Biochemist: A leucine sits between a valine and a threonine in a helix near the start of our target, an NlpC/P60 domain-containing protein from Thioalkalivibrio.

The target sequence is: MSPTPEAGLERSEVVLTALGHLDTPYQYGGTDATGLDCSALVQRAYREAGRAVPRTTRDQARAATRREGPPTPGDVVFFAINGNQIDHVGVYVGDGRFVHAPSARGQVRIEHLDNPYWAPRTRFAGHFFN

The starting binder, a nanobody, is: QVQLQESGGGLVQAGGSLRLSCAASGRTDSIIYMAWFRQTPGKEREFVAAIWHRSGFILYADSVKGRLTISRGNAKNTVSLQMNVLKPDDTAVYYCAAGALEGGKLRFYWGQGTQVTVSS

In silico complex, binder last:
Amino acid sequence: MSPTPEAGLERSEVVLTALGHLDTPYQYGGTDATGLDCSALVQRAYREAGRAVPRTTRDQARAATRREGPPTPGDVVFFAINGNQIDHVGVYVGDGRFVHAPSARGQVRIEHLDNPYWAPRTRFAGHFFN
Amino acid sequence: QVQLQESGGGLVQAGGSLRLSCAASGRTDSIIYMAWFRQTPGKEREFVAAIWHRSGFILYADSVKGRLTISRGNAKNTVSLQMNVLKPDDTAVYYCAAGALEGGKLRFYWGQGTQVTVSS
């Protein structure tokens, strides 16, 4: 028995869409001059894979199916930056890296989960592939 | 719309090299990036490398950095994956993928895959 070539295709689509924002400023949906935030990046990446996802980080955290153990590419990772409440999210793309929109005017970036800033702020990983 | 054809797979001894190629045909005007993924049986498809059309930006998975090199091929809409110092763990089906912007929507396209087998 062998898995089909389509195994993990939705996850691959999420990953490629999130990475697409690294080089697709202004004209491709997610990086306009006024407003890509962290949860919008996640929403757009999942929408391209055919999955509706809540708009806000808080609603995403509540809706996500929590991952037991390490994240898998296509999962999302939730962070608490300002206090104990989850207020930031990114897309895990493998090998300890995630893609996120760090601020409304900041460019989409790749960061490492082991980074001393991000590691202590990481709360959990999850997904919307139910 | 976009068809992708991989070539260059095969059997190689550990420590050896292979060069994979992928050619895109059809409606290629809208391609933003081309990428390689790989899959072993029982595992999810794993990102390997990608190259963006306009900027030439390149991203590698950490597991292949320094050993695998993605580049543009000789023909337009062709990418190559040079694979050096191959390990048995690199054994997989390698898939070409493309992201294309069609009518403001990003569309994914996948090739059929090419087998790479690295013997010890």

Numbering is sequential along each chain, with no antibody scheme. How should I read the outcomes?

Structural biologist: The structures are computed, and every effect on binding is an estimate that no experiment has checked. Each variant is compared with the baseline, the best design so far.

Biochemist: What does L to G at position 59, in the binder's CDR2, do?

Structural biologist: It is predicted to impair binding. Neither design has a reliable placement on the target, so contacts can't explain why. Glycine removes a hydrophobic side chain and loosens the backbone, and either might matter.

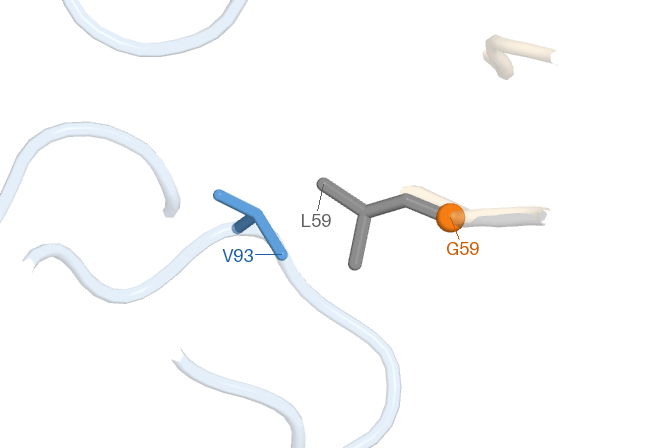
L to G at position 59 near target V93, with the old binder overlaid on the new pose, the old side chain gray, the new residue orange and the target blue. In every panel, a dashed line is a polar contact in that particular model; the text counts only contacts that most of the models share.

Biochemist: And L to D at position 101, in CDR3?

Structural biologist: Predicted binding stays about the same, despite a charge replacing a hydrocarbon. The binder's placement remains uncertain, and the leucine stays.

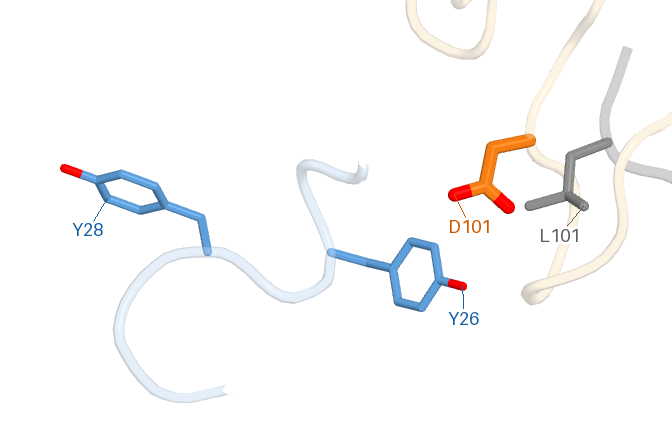
L to D at position 101, with target Y26 and Y28.

Biochemist: What about W to D at position 52, S to D at position 55 and L to Y at position 59?

Structural biologist: Together they are predicted to impair binding. CDR2 loses a broad indole ring and gains negative charge, but without a dependable pose I can't single out a cause.

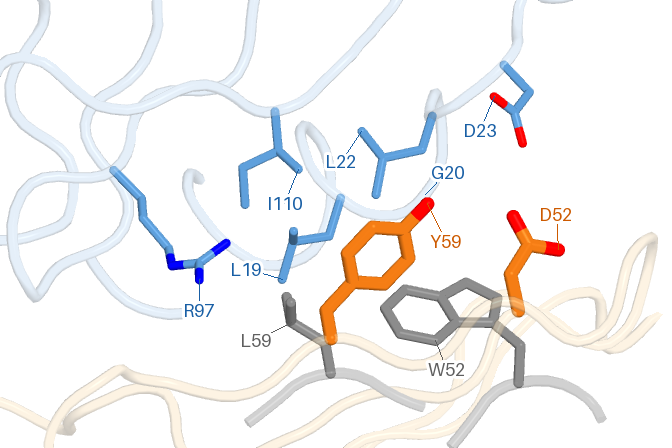
L to Y at position 59 and W to D at position 52, with target L19, L22, D23, R97 and I110.

Biochemist: Take Y to R at position 33, in CDR1, with L to G at position 106, in CDR3.

Structural biologist: This pair is also predicted to impair binding. Both edits remove nonpolar surface, though there are no trustworthy contacts to tie that to the result.

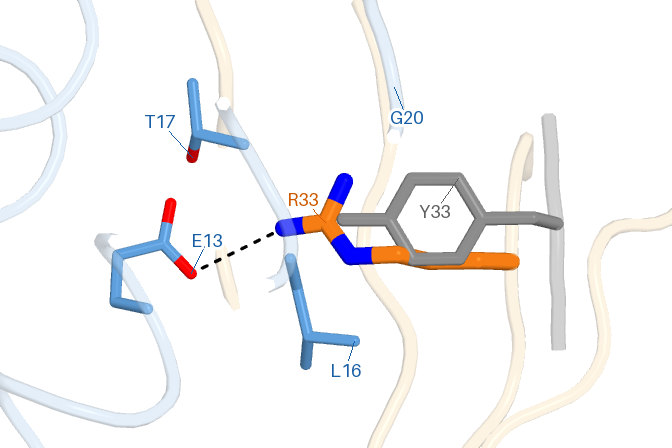
Y to R at position 33, with target E13, L16, T17 and G20.

Biochemist: How about Y to W at position 33, L to M at position 59 and F to I at position 108?

Structural biologist: The variant is predicted to impair binding. Each CDR changes shape while keeping a largely hydrophobic side chain, and the unsettled pose leaves the loss unexplained.

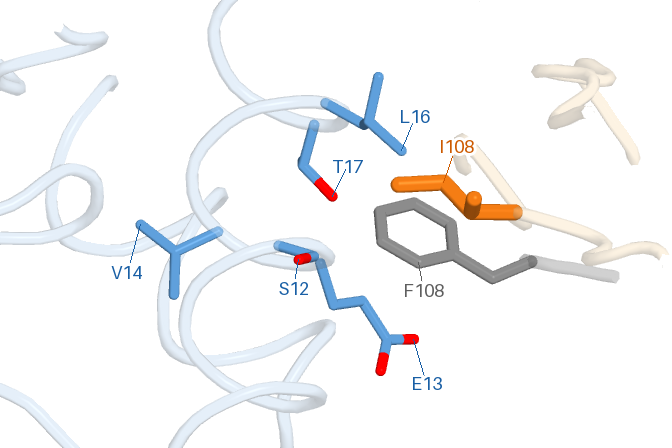
F to I at position 108, with target S12, E13, L16 and T17.

Biochemist: And S to M at position 55 with K to R at position 105?

Structural biologist: Little change in binding is expected. CDR2 trades a hydroxyl for a thioether and CDR3 keeps its positive charge, with no clear docking either way.

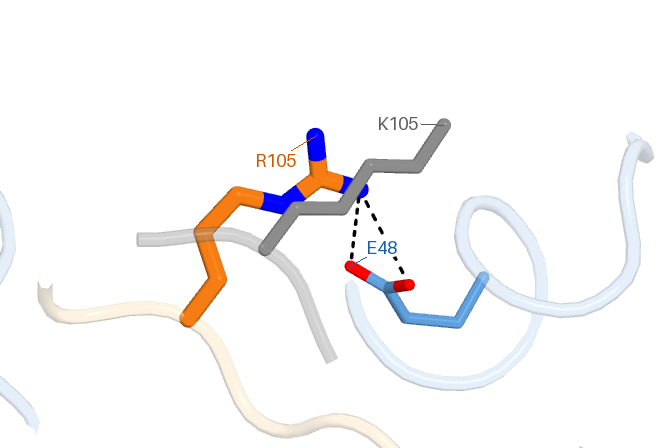
K to R at position 105, with target E48.

Biochemist: What comes of L to Y at position 106?

Structural biologist: Modelled binding is essentially unchanged. An aromatic ring at this CDR3 position doesn't settle where the binder sits.

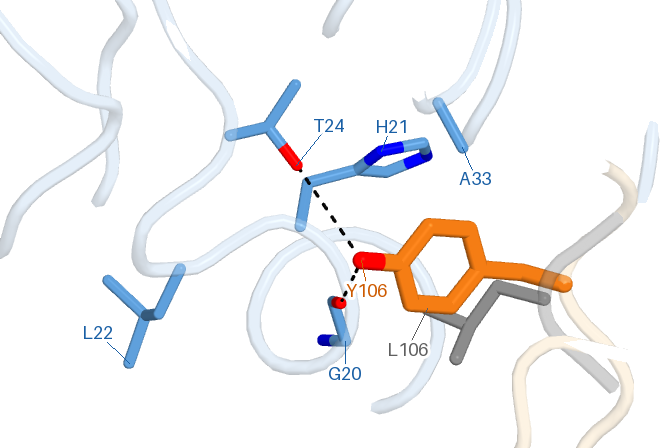
L to Y at position 106 near target G20, H21 and T24, with the old binder overlaid on the new pose.

Biochemist: Consider A to S at position 35, S to G at position 55 and G to S at position 104.

Structural biologist: They are predicted to leave binding much as it is. These are exchanges among small residues across the CDRs, and the interface remains undefined.

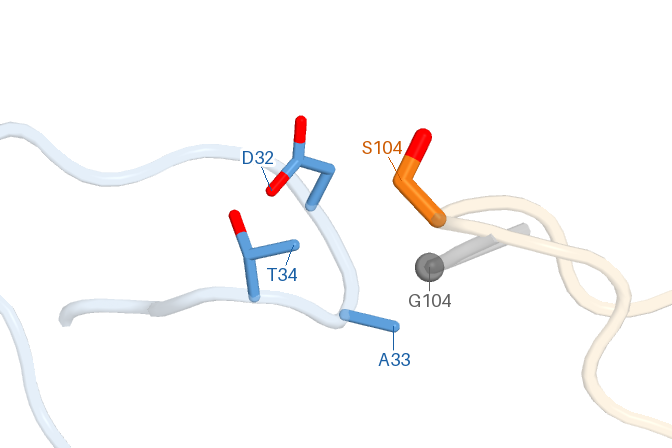
G to S at position 104 near target D32, A33 and T34, with the old binder overlaid on the new pose.

Biochemist: What of S to M at position 55, L to F at position 59 and L to R at position 101?

Structural biologist: Predicted binding holds level, again without a reliable pose. Phenylalanine may preserve useful bulk at position 59, though its companions could mask an effect.

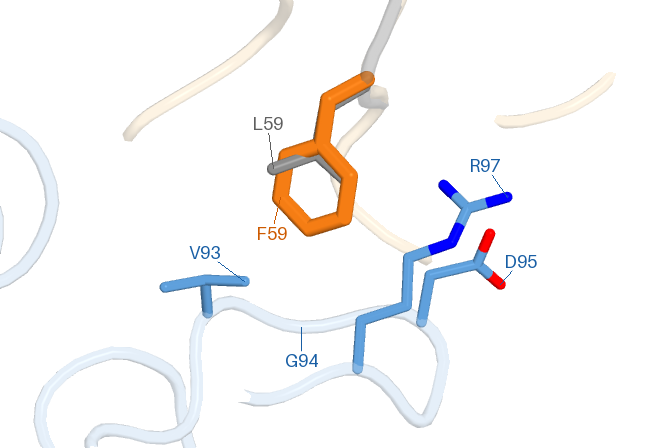
L to F at position 59 near target V93, D95 and R97, with the old binder overlaid on the new pose.

Biochemist: And F to W at position 57, in CDR2?

Structural biologist: It makes no appreciable difference to predicted binding. The larger ring leaves the placement in doubt.

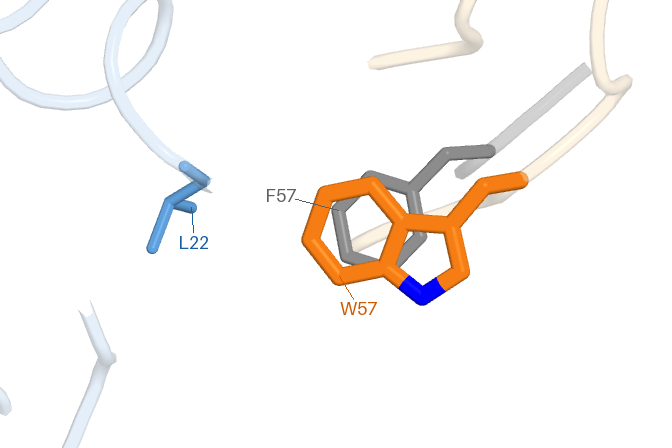
F to W at position 57, with target L22.

Biochemist: What does I to N at position 32, in CDR1, do?

Structural biologist: Binding is expected to stay about the same. The new amide only grazes target G20, and the starting design is still the baseline.

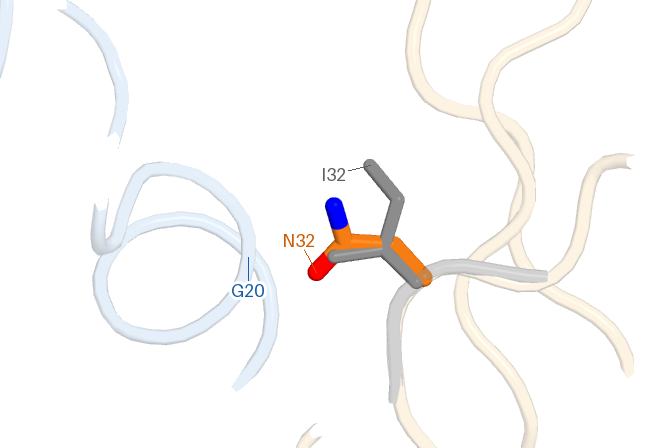
I to N at position 32 near target G20, with the old binder overlaid on the new pose.

Biochemist: How about F to Y at position 57, G to Q at position 99 and F to T at position 108?

Structural biologist: That combination is predicted to improve binding greatly, and it becomes the baseline. Where the pose was uncertain, CDR3 now lies against the target's helix. Binder Q99 rests against target L16 and T17 and hydrogen-bonds to T17, while binder T108 meets target E13. Binder Y57 makes no lasting contact.

Glutamine offers methylenes for the leucine and an amide for the threonine, neither of which glycine's side chain can supply. A small, polar threonine may also suit a glutamate neighbor better than a phenyl ring does. Those are inferences, and this variant can't divide the credit.

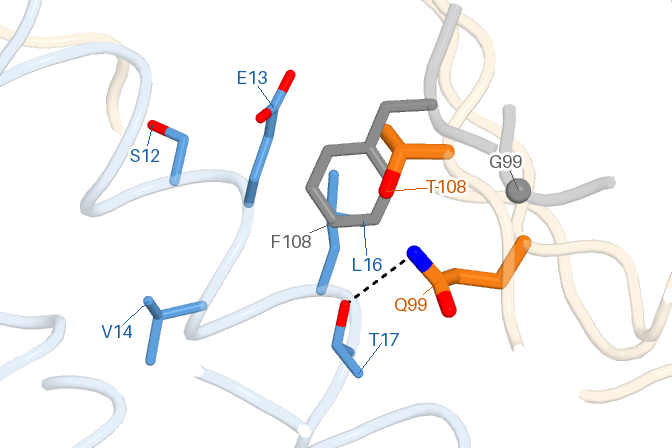
F to T at position 108 and G to Q at position 99, with target S12, E13, L16 and T17.

Biochemist: From there, what about Y to H at position 33, S to G at position 55 and L to K at position 101?

Structural biologist: They are predicted to impair binding severely, so the baseline stands. Binder Y33 hydrogen-bonds to the backbone of target L16 and lies against L16, L19 and G20. Histidine still reaches the leucines but loses the bond and the G20 contact. Binder S55 hydrogen-bonds to target D23 through both backbone and side chain, whereas glycine makes no stable contact.

Binder K101 reaches target A33, where the leucine had no regular partner, and binder I32 meets target G20. The lost hydrogen bonds plausibly outweigh these gains, but no edit is isolated.

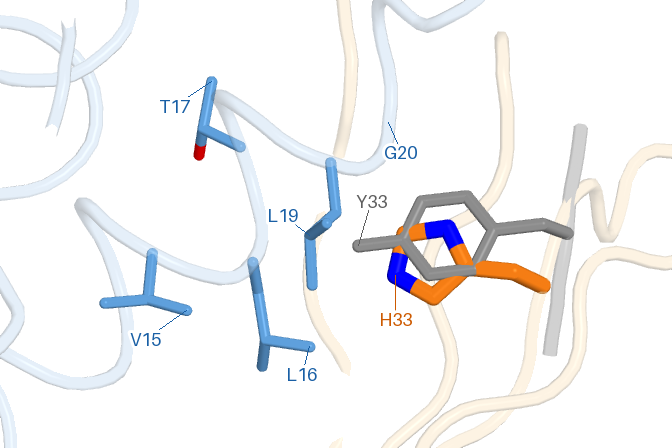
Y to H at position 33, with target L16, L19 and G20.

Biochemist: And Y to F at position 57 alone?

Structural biologist: Restoring phenylalanine is predicted to improve binding, and it is carried forward. Neither ring holds a steady contact with the target, so local contacts don't explain the gain, although binder E44 now lies against target R11. This suggests that the earlier large improvement comes from position 99, position 108 or both.

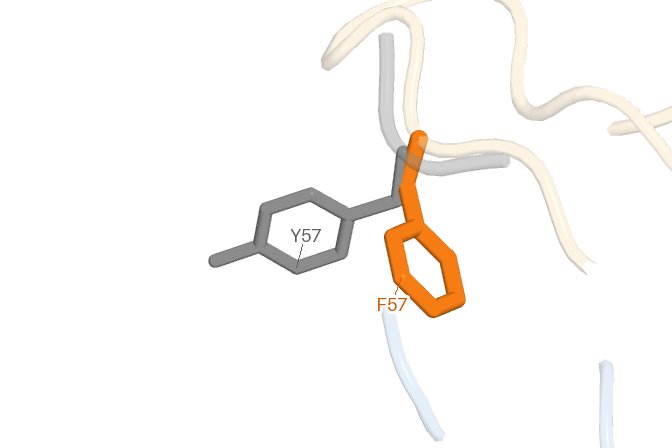
Y to F at position 57, with no target residue close enough to draw.

Biochemist: What does Q to N at position 99 do?

Structural biologist: Predicted binding hardly moves, so glutamine stays. In this baseline binder Q99 leans on target L16. Asparagine, a methylene shorter, only brushes target L16, T17 and G20, at no evident cost.

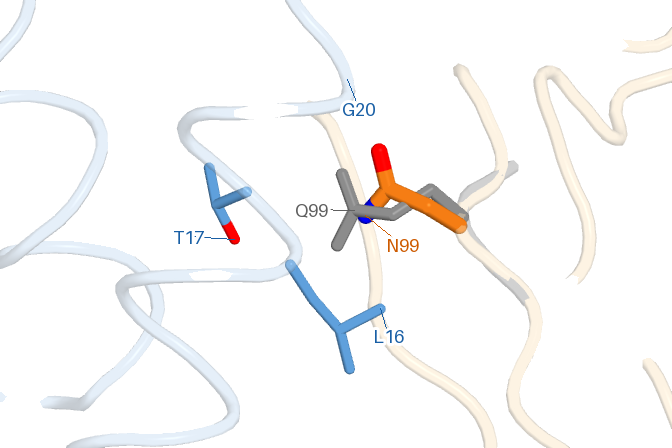
Q to N at position 99, with target L16, T17 and G20.

Biochemist: And Y to S at position 33 together with Q to N at position 99?

Structural biologist: The pair is predicted to improve binding and becomes the baseline. Serine gives up the tyrosine's contacts with target L16 and L19 and merely skims G20. Binder N99 takes over the hydrogen bond to the backbone of target L16 and fits against L16 and G20.

Elsewhere, binder T108 gains a hydrogen bond to target E13, and binder F37 meets target V15. Binder R45 exchanges a backbone hydrogen bond to target S12 for packing, and binder E44 loses its packing against target R11.

Since asparagine alone changes little, serine appears to help in its company. Perhaps removing the ring lets the short amide settle closer to the helix, where target G20 has no side chain in the way. Serine by itself is untested.

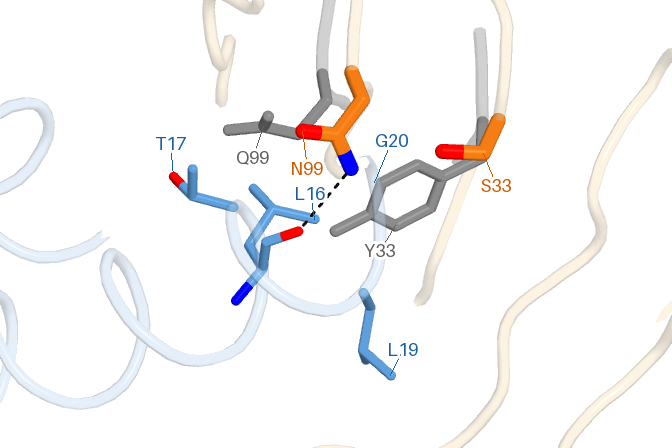
Q to N at position 99 and Y to S at position 33, with target L16, T17, L19 and G20.

Biochemist: What about F to Y at position 57 with N to G at position 99?

Structural biologist: This is predicted to impair binding sharply, and neither edit is kept. Glycine loses the asparagine's hydrogen bond and its fit against target L16 and G20. Binder R54 also loses its packing and salt bridge with target D23. At position 57, either ring just grazes target L22, and tyrosine also brushes target I110. Losing the amide probably matters considerably, but tyrosine is already disfavored there and may share the blame.

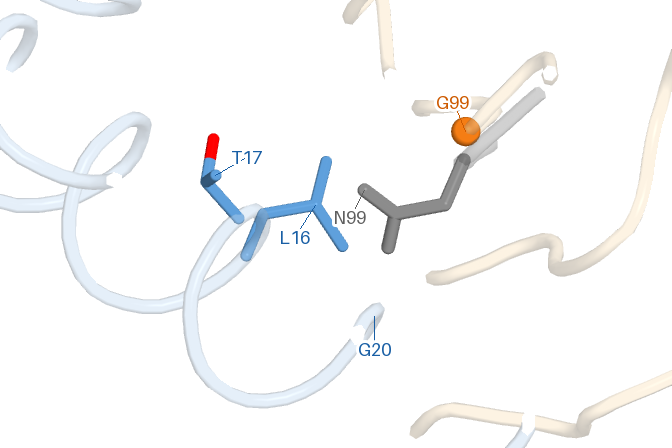
N to G at position 99, with target L16, T17 and G20.

Biochemist: And R to E at position 54, in CDR2, with G to S at position 104, in CDR3?

Structural biologist: Binding is predicted to stay about level, so the baseline holds. The charge reversal removes binder R54's salt bridge and packing with target D23, and binder S104 lacks glycine's faint contact with target Y28. Binder S55's backbone hydrogen bond to target D23 also goes, as does binder E44's salt bridge to target R11. Such charge pairs may contribute little here, perhaps because water competes for them.

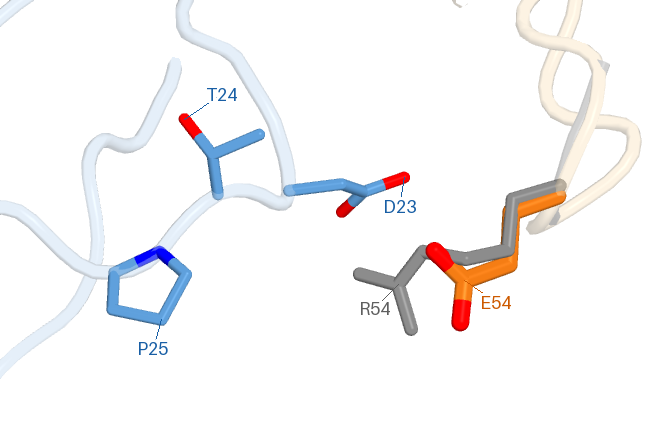
R to E at position 54, with target D23, T24 and P25.

Biochemist: Which design comes out best overall?

Structural biologist: The one that differs from the start by Y to S at position 33, G to N at position 99 and F to T at position 108. Together these edits are predicted to improve binding greatly, with a confidently modelled interface.

Its sequence is: QVQLQESGGGLVQAGGSLRLSCAASGRTDSIISMAWFRQTPGKEREFVAAIWHRSGFILYADSVKGRLTISRGNAKNTVSLQMNVLKPDDTAVYYCAANALEGGKLRTYWGQGTQVTVSS

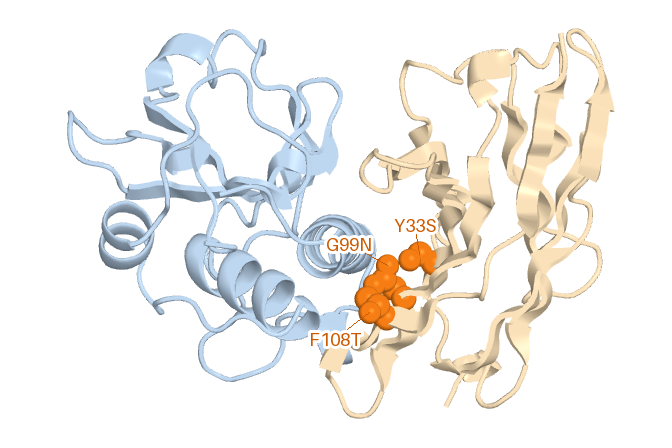
The whole final complex, with the target pale blue, the binder pale orange and the side chains that differ from the start as orange spheres.

Biochemist: So what does this target want from a binder?

Structural biologist: The predictions favor a close fit around target L16, edged with hydrogen bonds. Binder F37, A97 and W110 supply nonpolar surface around that leucine. An amide suits binder position 99, particularly asparagine paired with a small serine at 33, and threonine at 108 offers a hydroxyl to target E13.

Farther along, binder F47 and W52 cover target L19, binder S55 hydrogen-bonds to target D23, and binder L59 lies against target R97 and I110. Binder L101 meets target T24 and Y28, and binder L106 meets target T17, G20 and H21, although both positions tolerate a substitution in the starting design. Most of these supporting contacts are never tested individually.

The predictions favor phenylalanine over tyrosine at 57, and they discourage glycine at 59 and probably at 99. They also caution against giving up the hydrogen bond to target L16's backbone without a replacement. Preserving the fit along that helix appears to matter more than keeping the outlying salt bridges.